Interviewer: The target is a cytoplasmic protein from Pseudomonadota: MNPDILEKLVTMKMPFGKHAGRALADLPGNYLAWFAREGFPKSELGQLLELMHTLDHNGLRGLLAPIQKAHGMTSRLREND

The starting binder is a nanobody: DVQLVESGGGLVHPGGSLRLSCAASGRTSSIKVTGWFRQAPGKDREFVAAILLIVDFSYYADSVQGRFTISRDNDKNSVYLQMNSLKPEDTAVYYCAANLSHALTTSEGGYDYWGRGTQVTVSS

Predicted starting complex, target first:
């Protein structure tokens, strides 16, 4: 099966910082916006954070819902909002 | 009912540049992702770059990040791969691929439509 970059947003966990251990798709929008202002890391993680920010900024988090459902996941951010 | 035609390949010296084009025809408004893959002789086809068209987000393989840029024209019928600082390791047939879903994937099996490829040769 072919790994989808959108799927990585759902499955990969933030490896450091205030939100370490959370799926990238569950990171708060203001946290992602901080990276957009300060610069994304030069790495695969950085590219994924930039994608997550881009989806969030454009109101397109919904593209992830089928993937989250397929992995049996519920967004913690959505529950807190 | 999507057709993809690559162009812009050729022979170039190390350190040189090439710009590949992927011209789409048919149901072009249905294309959501366009990607580039390459295959060197005797090797598996590998991911190079892709663009998620709804937000113009570009994703790159580690081996080309910083040297290659994927982009599109305003009418969304063509996608480009600007290749700078070319190395002999970049020698391959380059293929354009497209999805009608928003699946942004590094796997060749995840793409619906493919072009015939264009040869890029970087000779020292």
């Amino acid at each position: 099966m072919n790994p989808d970059i959108l799927e990585k947003l759902v499955t990969m966990k933030m490896p450091f910082g205030k939100h370490a251990g959370r799926a990238l798709a569950d990171l708060p929008g203001n946290y992602l916006a901080w990276f957009a202002r300060e610069g994304f890391p030069k790495s695969e993680l950085g590219q994924l954070l930039e994608l997550m920010h881009t989806l969030d900024h454009n109101g397109l988090r919904g593209l992830l819902a089928p993937i989250q459902k397929a992995h049996g996941m519920t967004s913690r951010l959505r529950e807190n909002d | 009912d999507v057709q993809l035609v690559e162009s812009g390949g050729g022979l170039v010296h190390p350190g040189g540049s090439l710009r590949l084009s992927c011209a789409a025809s048919g149901r072009t408004s249905s294309i959501k992702v366009t990607g580039w893959f390459r295959q060197a002789p005797g090797k598996d086809r590998e991911f190079v770059a892709a663009i998620l068209l709804i937000v113009d987000f570009s994703y790159y393989a580690d081996s080309v990040q910083g040297r290659f840029t994927i982009s599109r024209d305003n009418d969304k019928n063509s996608v480009y791969l600007q290749m700078n600082s070319l190395k002999p390791e970049d020698t391959a047939v380059y293929y354009c691929a497209a999805n009608l879903s928003h699946a942004l994937t590094t796997s060749e099996g995840g793409y619906d439509y493919w072009g015939r490829g264009t040869q890029v040769t970087v000779s020292s």

Where do they meet?

Designer: At a mostly helical target surface, where hydrophobic I5, L51, L60 and L63 lie among polar residues, with loop residues P3 and D4 alongside. The nanobody engages it mainly through its CDR2 and CDR3 loops. Numbering is sequential along each chain, not an antibody scheme. Every structure and every change in affinity here is computed, not measured.

Interviewer: What does the first trial, L52→Y + Y59→F + L104→G, do to the nanobody?

Designer: In CDR2, L52 grazes target L51 and L55, while Y59 rests against target I5 and Q47 and hydrogen-bonds to E44. CDR3's L104 meets target I5 through packing and a backbone hydrogen bond. The mutations are expected to reduce affinity. No reliable pose emerges, but losing the tyrosine hydroxyl and leucine side chain may weaken both loops' hold.

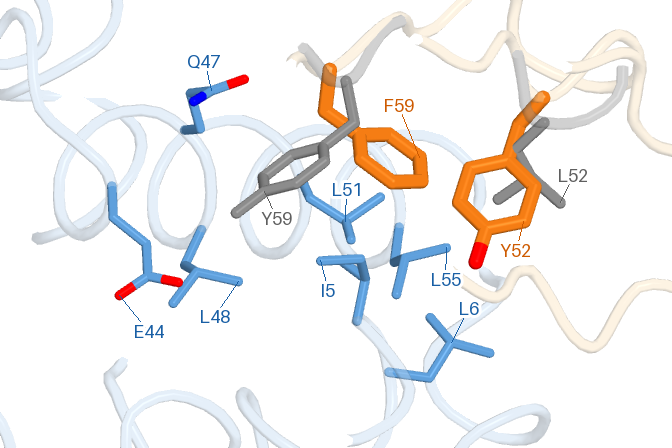
Y59→F and L52→Y near target I5, E44 and L51, with old side chains gray, new ones orange and target residues blue. Dashes in these pictures mark polar contacts in a single prediction; only those that persist from model to model count as bonds in the text.

Interviewer: And L104→D + G109→S?

Designer: Unlike L104, CDR3's G109 has no stable contact. This pair is also expected to reduce affinity. The binding geometry is uncertain, though charged aspartate is probably a poor partner for target I5.

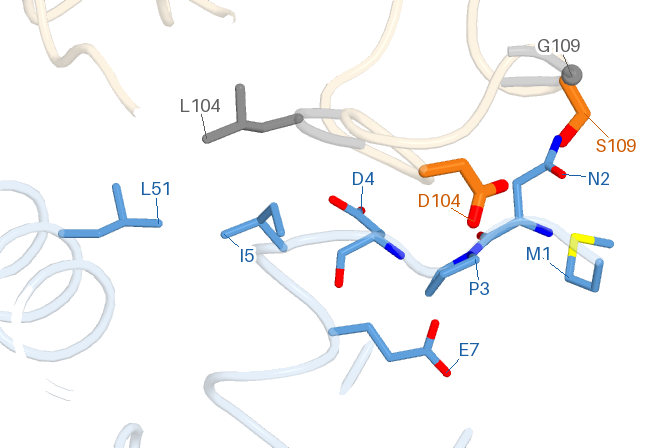
L104→D and G109→S overlaid on the earlier pose, near target N2, D4 and I5.

Interviewer: What about F57→L + L104→H + G110→P?

Designer: CDR2's F57 lies against target E50 and L51, L104 covers target I5, and CDR3's G110 makes no lasting contact. A large reduction in affinity is expected, with no dependable pose. Leucine may cover less of the helix, and proline could distort CDR3.

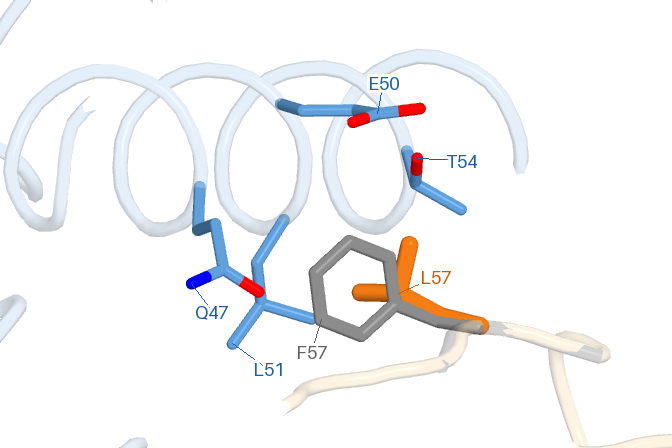
F57→L overlaid on the earlier pose, near target E50 and L51.

Interviewer: How does V55→I + L104→I + G109→A fare?

Designer: CDR2's V55 sits against target T54 and N58; of the other two, only L104 touches the target. The set is expected to reduce affinity. Its contacts are unresolved, but the chemistry changes so little that shape may be the issue.

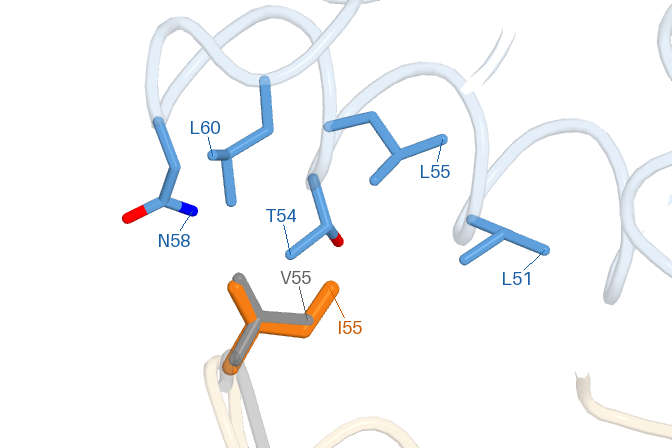
V55→I near target T54 and N58.

Interviewer: And F57→Q + L104→T + S107→L?

Designer: Besides the residues contacting target L51 and I5, this replaces CDR3's S107, which touches and hydrogen-bonds to target N2. It is expected to reduce affinity sharply, so the start remains the parent sequence, the one new mutations build on. No clear pose results; making both hydrophobic contacts polar is a plausible cause.

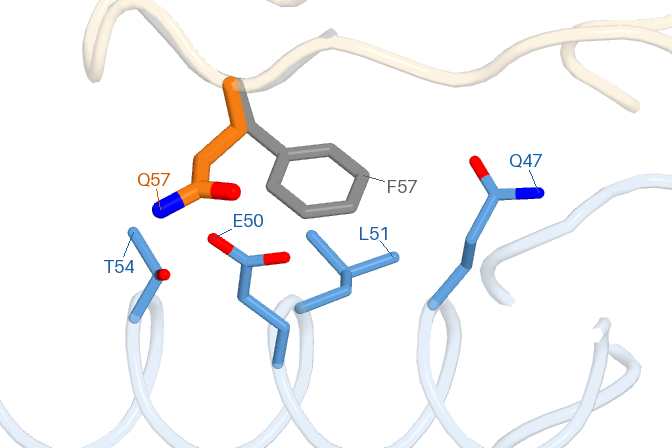
F57→Q overlaid on the earlier pose, near target E50 and L51.

Interviewer: What happens with K32→E + T105→G + T106→I?

Designer: CDR1's K32 has no regular partner. In CDR3, T105 brushes target P3, D4 and I5, and T106 leans on that same I5. The combination is expected to enhance affinity and becomes the parent sequence. I106 packs against target P3 and I5 and forms a backbone hydrogen bond with P3. G105 still brushes target P3 and D4, while E32 stays unengaged. A closer CDR3 fit may explain the gain.

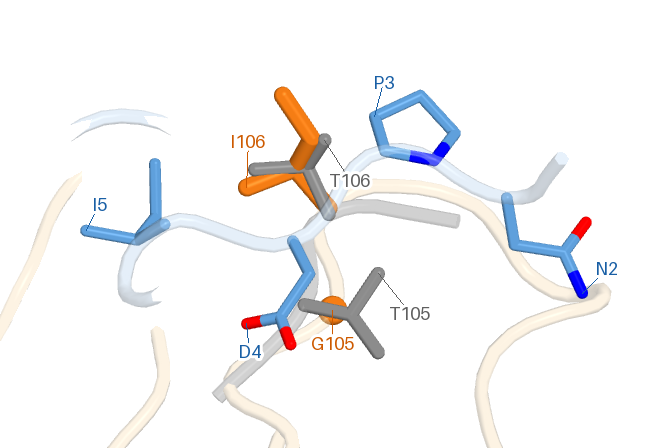
T106→I and T105→G near target P3, D4 and I5.

Interviewer: From there, Y59→R + G105→A + I106→E?

Designer: Y59 and I106 both bear on target I5, while G105 skims the adjoining loop. These mutations are expected to reduce affinity greatly. The binder cannot be placed reliably, perhaps because charges now flank a hydrophobic residue.

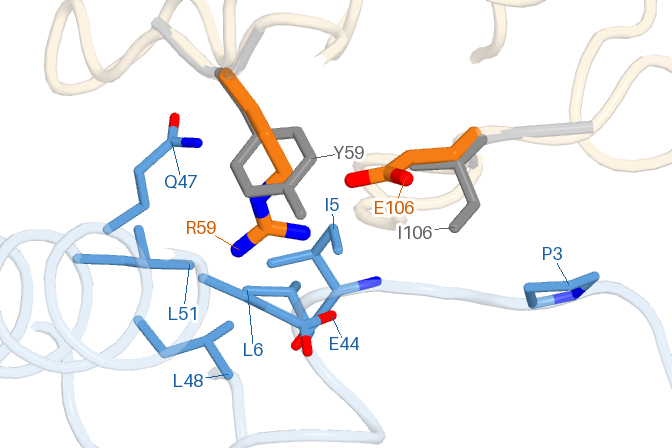
Y59→R and I106→E overlaid on the earlier pose, near target P3, I5 and Q47.

Interviewer: What of L53→H + G105→T + G109→E?

Designer: CDR2's L53 lacks a stable contact, G105 skims target P3 and D4, and G109's backbone now hydrogen-bonds to target N2. Enhanced affinity is expected, and all three carry forward. The restored T105 hydrogen-bonds to target P3's backbone. H53 and E109 have no consistent partners, and a backbone bond from L104 to target D4 disappears. The new bond may help, but given the losses, contacts alone don't explain the gain.

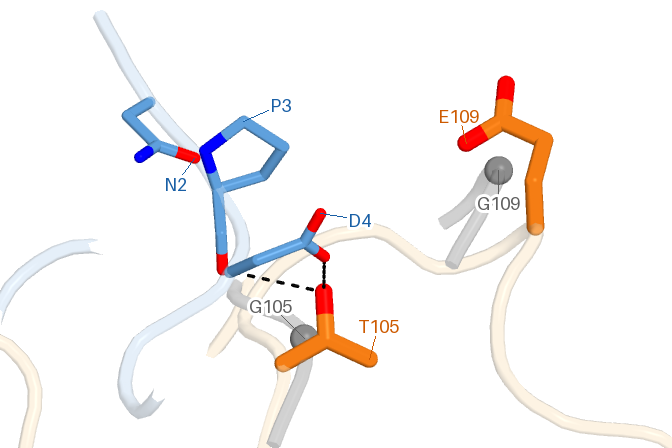
G105→T and G109→E near target N2, P3 and D4.

Interviewer: And F57→L + Y59→M + I106→L?

Designer: The two rings cover target I5, Q47, E50 and L51, and I106 holds target P3 and I5. This trial is expected to reduce affinity steeply. It yields no trustworthy pose, suggesting that hydrophobicity without the same shape is insufficient.

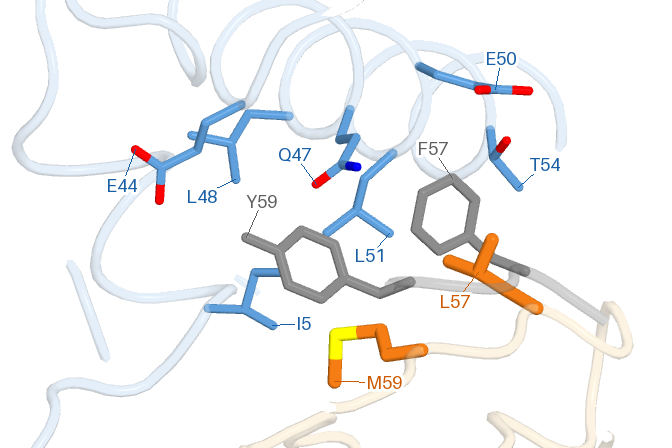
F57→L and Y59→M near target I5, Q47, E50 and L51.

Interviewer: How about S58→G + S107→I?

Designer: CDR2's S58 grazes target Q47, and S107 now rests on target P3. The pair is expected to enhance affinity and joins the parent sequence. Both positions keep their partners, so the reason is unclear. Isoleucine may suit proline's nonpolar ring better, and glycine may let CDR2 relax.

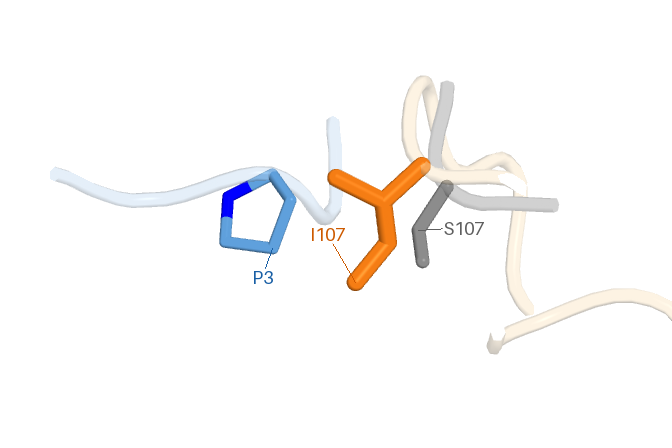
S107→I beside target P3.

Interviewer: What follows from G58→A + H102→L + I107→S?

Designer: CDR3's H102 contacts target L63, while G58 grazes target Q47 and I107 covers target P3. Here the expectation is greatly reduced affinity. A58 and L102 preserve their contacts, but S107 only brushes target N2, and I106 loses its packing against target P3 and I5. That loosening of CDR3 may be responsible.

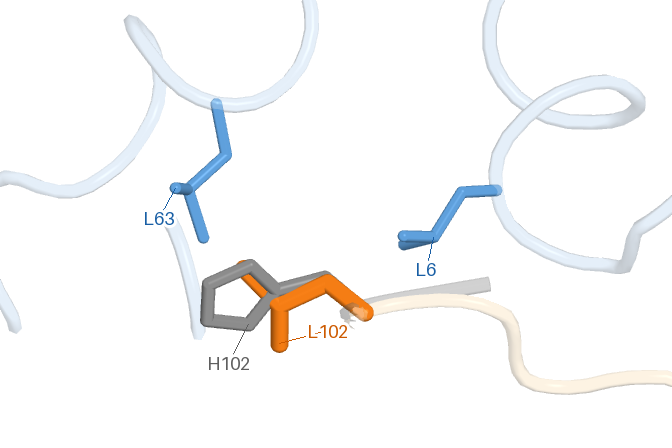
H102→L near target L6 and L63.

Interviewer: And H102→L + A103→L + I106→T?

Designer: H102 meets target L63, its neighbor A103 just reaches target D4, and I106 holds target P3 and I5. Together these are expected to enhance affinity, giving a new parent sequence. L103 packs against target D4, and CDR2's I54 gains target L63. L102 only grazes target L6 and L63, and T106 loses the backbone bond, lightly touching target P3 and I5. The added packing apparently outweighs those losses.

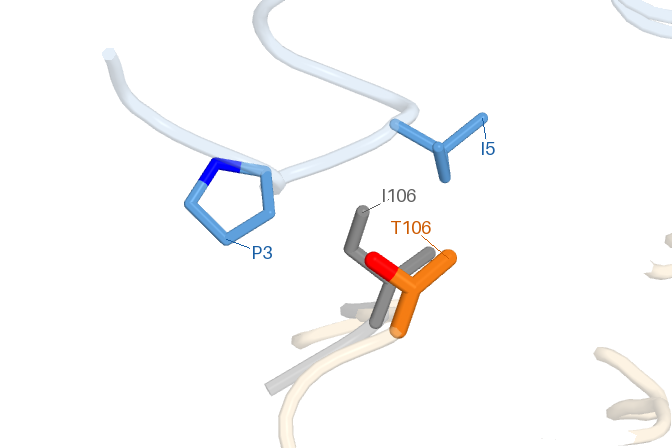
I106→T near target P3 and I5.

Interviewer: What does F57→G + L103→R + T105→Y do?

Designer: F57 covers target E50 and L51, L103 contacts target D4, and T105 now only skims target P3 and D4. The set is expected to reduce affinity sharply, and leaves the pose undetermined. Removing the ring probably costs more than arginine could gain near aspartate.

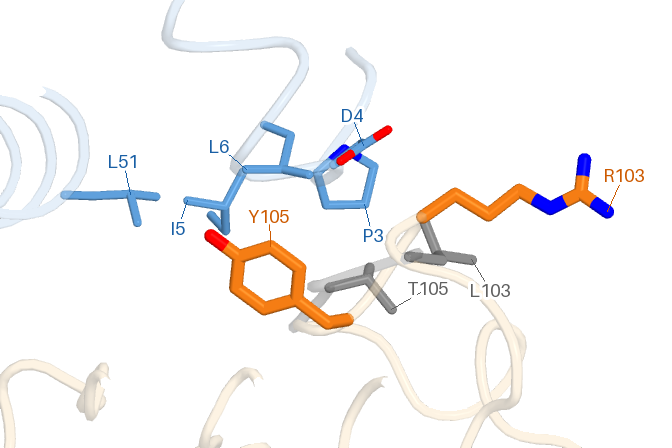
T105→Y and L103→R overlaid on the earlier pose, near target P3, D4 and I5.

Interviewer: And Y59→I + L104→G + T106→S?

Designer: All three old residues touch target I5, T106 only lightly. Much reduced affinity is expected. There is no convincing pose, but smaller side chains could leave that isoleucine poorly covered.

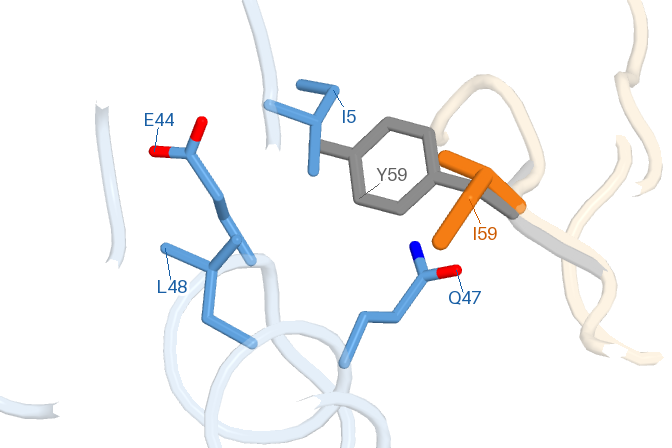
Y59→I overlaid on the earlier pose, near target I5 and Q47.

Interviewer: How does I54→W + G58→F + L104→A compare?

Designer: I54 nestles against target L60 and L63, G58 lies by target Q47, and L104 holds target I5. The mutations are expected to reduce affinity greatly. Placement is uncertain; the bulky rings may crowd CDR2 while alanine gives up packing.

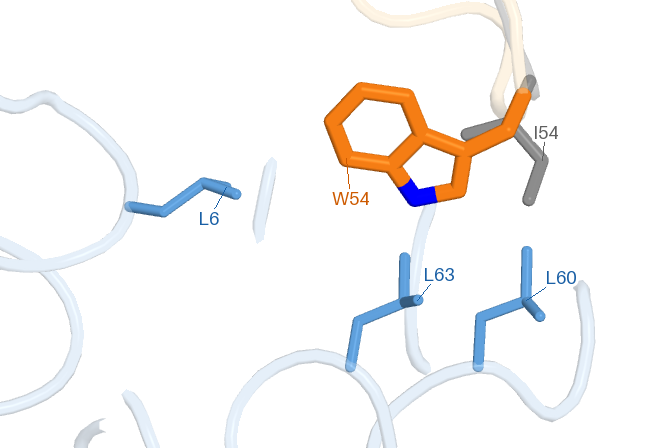
I54→W overlaid on the earlier pose, near target L6, L60 and L63.

Interviewer: What about F57→L + L103→D + T105→S?

Designer: These positions contact target E50 and L51, target D4, and, faintly, the target's P3 loop, respectively. A steep reduction in affinity is expected, with no settled pose. The aromatic ring is gone again, and D103 could repel target D4.

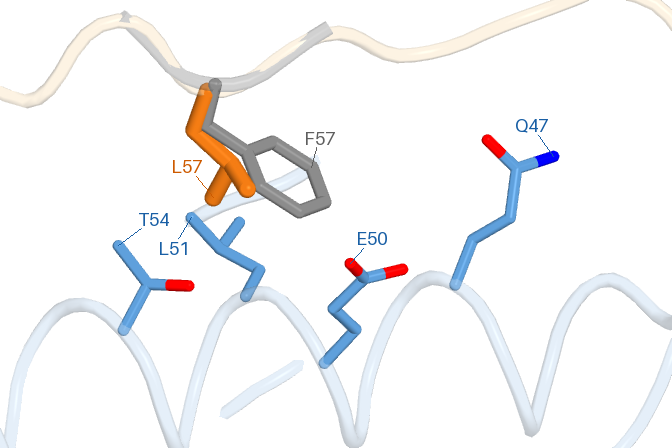
F57→L overlaid on the earlier pose, near target E50, L51 and T54.

Interviewer: And G58→A + L103→K + I107→S?

Designer: G58 grazes target Q47, while L103 and I107 lie against target D4 and P3. This is expected to reduce affinity. A58 keeps its light contact, K103 scarcely reaches target D4, and S107 shifts to target N2. L102 takes over target L63 from I54, and L104 regains its backbone bond to target D4. Lost packing seems to outweigh that bond and any charge attraction.

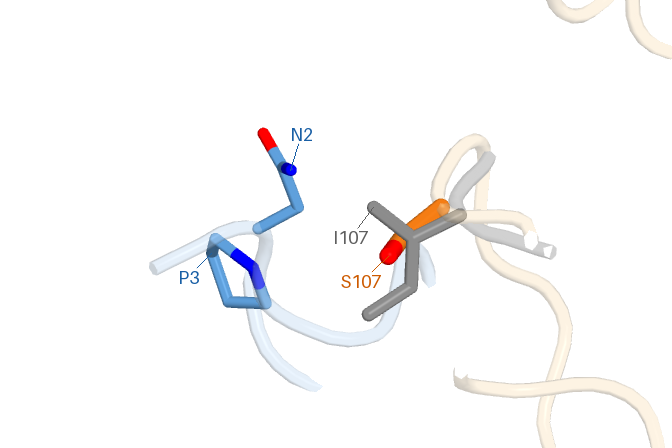
I107→S near target N2 and P3.

Interviewer: What happens with G58→D + Y59→N?

Designer: Both old residues meet target Q47, glycine only slightly, and Y59 also covers target I5. The pair is expected to reduce affinity severely. No reliable arrangement emerges; asparagine is probably too small and polar to replace the ring, and aspartate may add repulsion from the acidic helix.

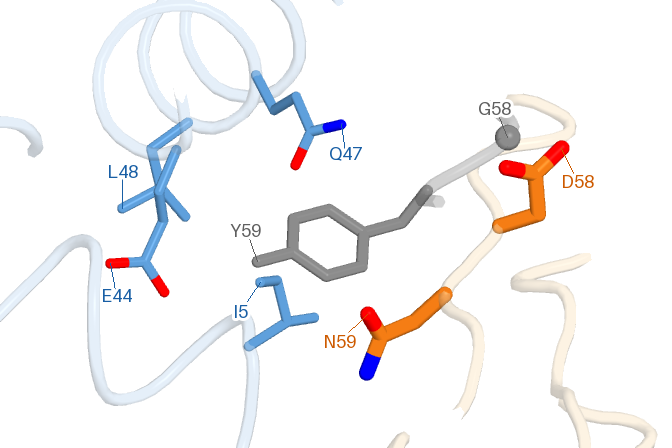
Y59→N and G58→D near target I5, E44 and Q47.

Interviewer: And T34→M + I54→K + L102→F?

Designer: CDR1's T34 has no persistent contact, I54 meets target L60 and L63, and L102 brushes target L6 and L63. Greatly reduced affinity is expected. F102 packs against both its partners and M34 stays unengaged, but K54 keeps only target L60. A charge among leucines may cost more than the ring gains.

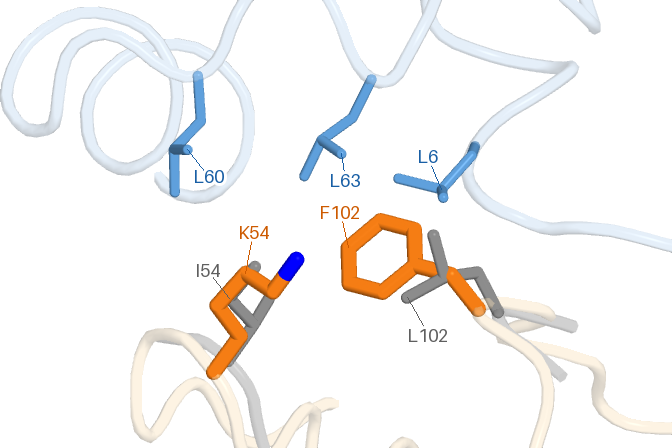
L102→F and I54→K near target L6, L60 and L63.

Interviewer: Which design comes out best overall?

Designer: The one carrying K32→E + L53→H + S58→G + H102→L + A103→L + S107→I + G109→E, with positions 105 and 106 back at threonine. Its interface is confidently modelled, and these mutations are expected to enhance affinity greatly over the start.

Its sequence is: DVQLVESGGGLVHPGGSLRLSCAASGRTSSIEVTGWFRQAPGKDREFVAAILHIVDFGYYADSVQGRFTISRDNDKNSVYLQMNSLKPEDTAVYYCAANLSLLLTTIEEGYDYWGRGTQVTVSS

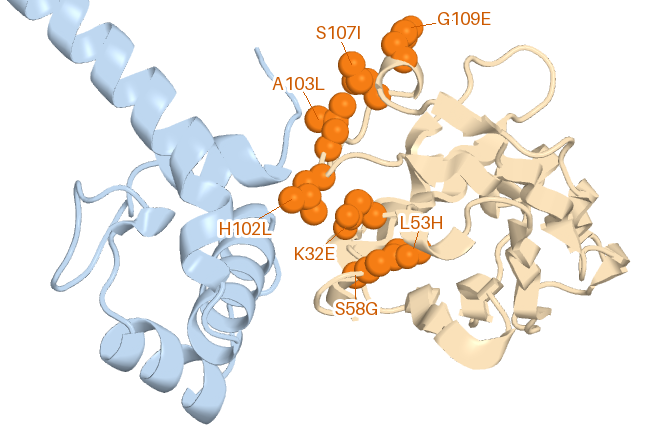
The final complex, with the target pale blue, the binder pale orange and side chains that differ from the start as orange spheres.

Interviewer: So what does this target want from a binder?

Designer: No mutation appears alone, so individual preferences are inferences. In CDR2, the predictions favor aromatic F57 against target E50 and L51, and Y59 against target I5 and Q47, with glycine between them. They favor compact hydrophobic residues nearby: I54 on target L60 and L63, and V55 on target T54 and N58. The framework also holds target Q47, through Y60's backbone and packing by Q65.

In CDR3, they favor leucine at 104, packed against and backbone-bonded to target I5, supported by L103 on target D4 and I107 on target P3. Positions 102, 105 and 106 allow some variation.

The predictions argue against removing either aromatic ring, replacing L104, putting charge or great bulk at 54, or charging 103. Overall, they favor well-fitted nonpolar side chains backed by backbone hydrogen bonds.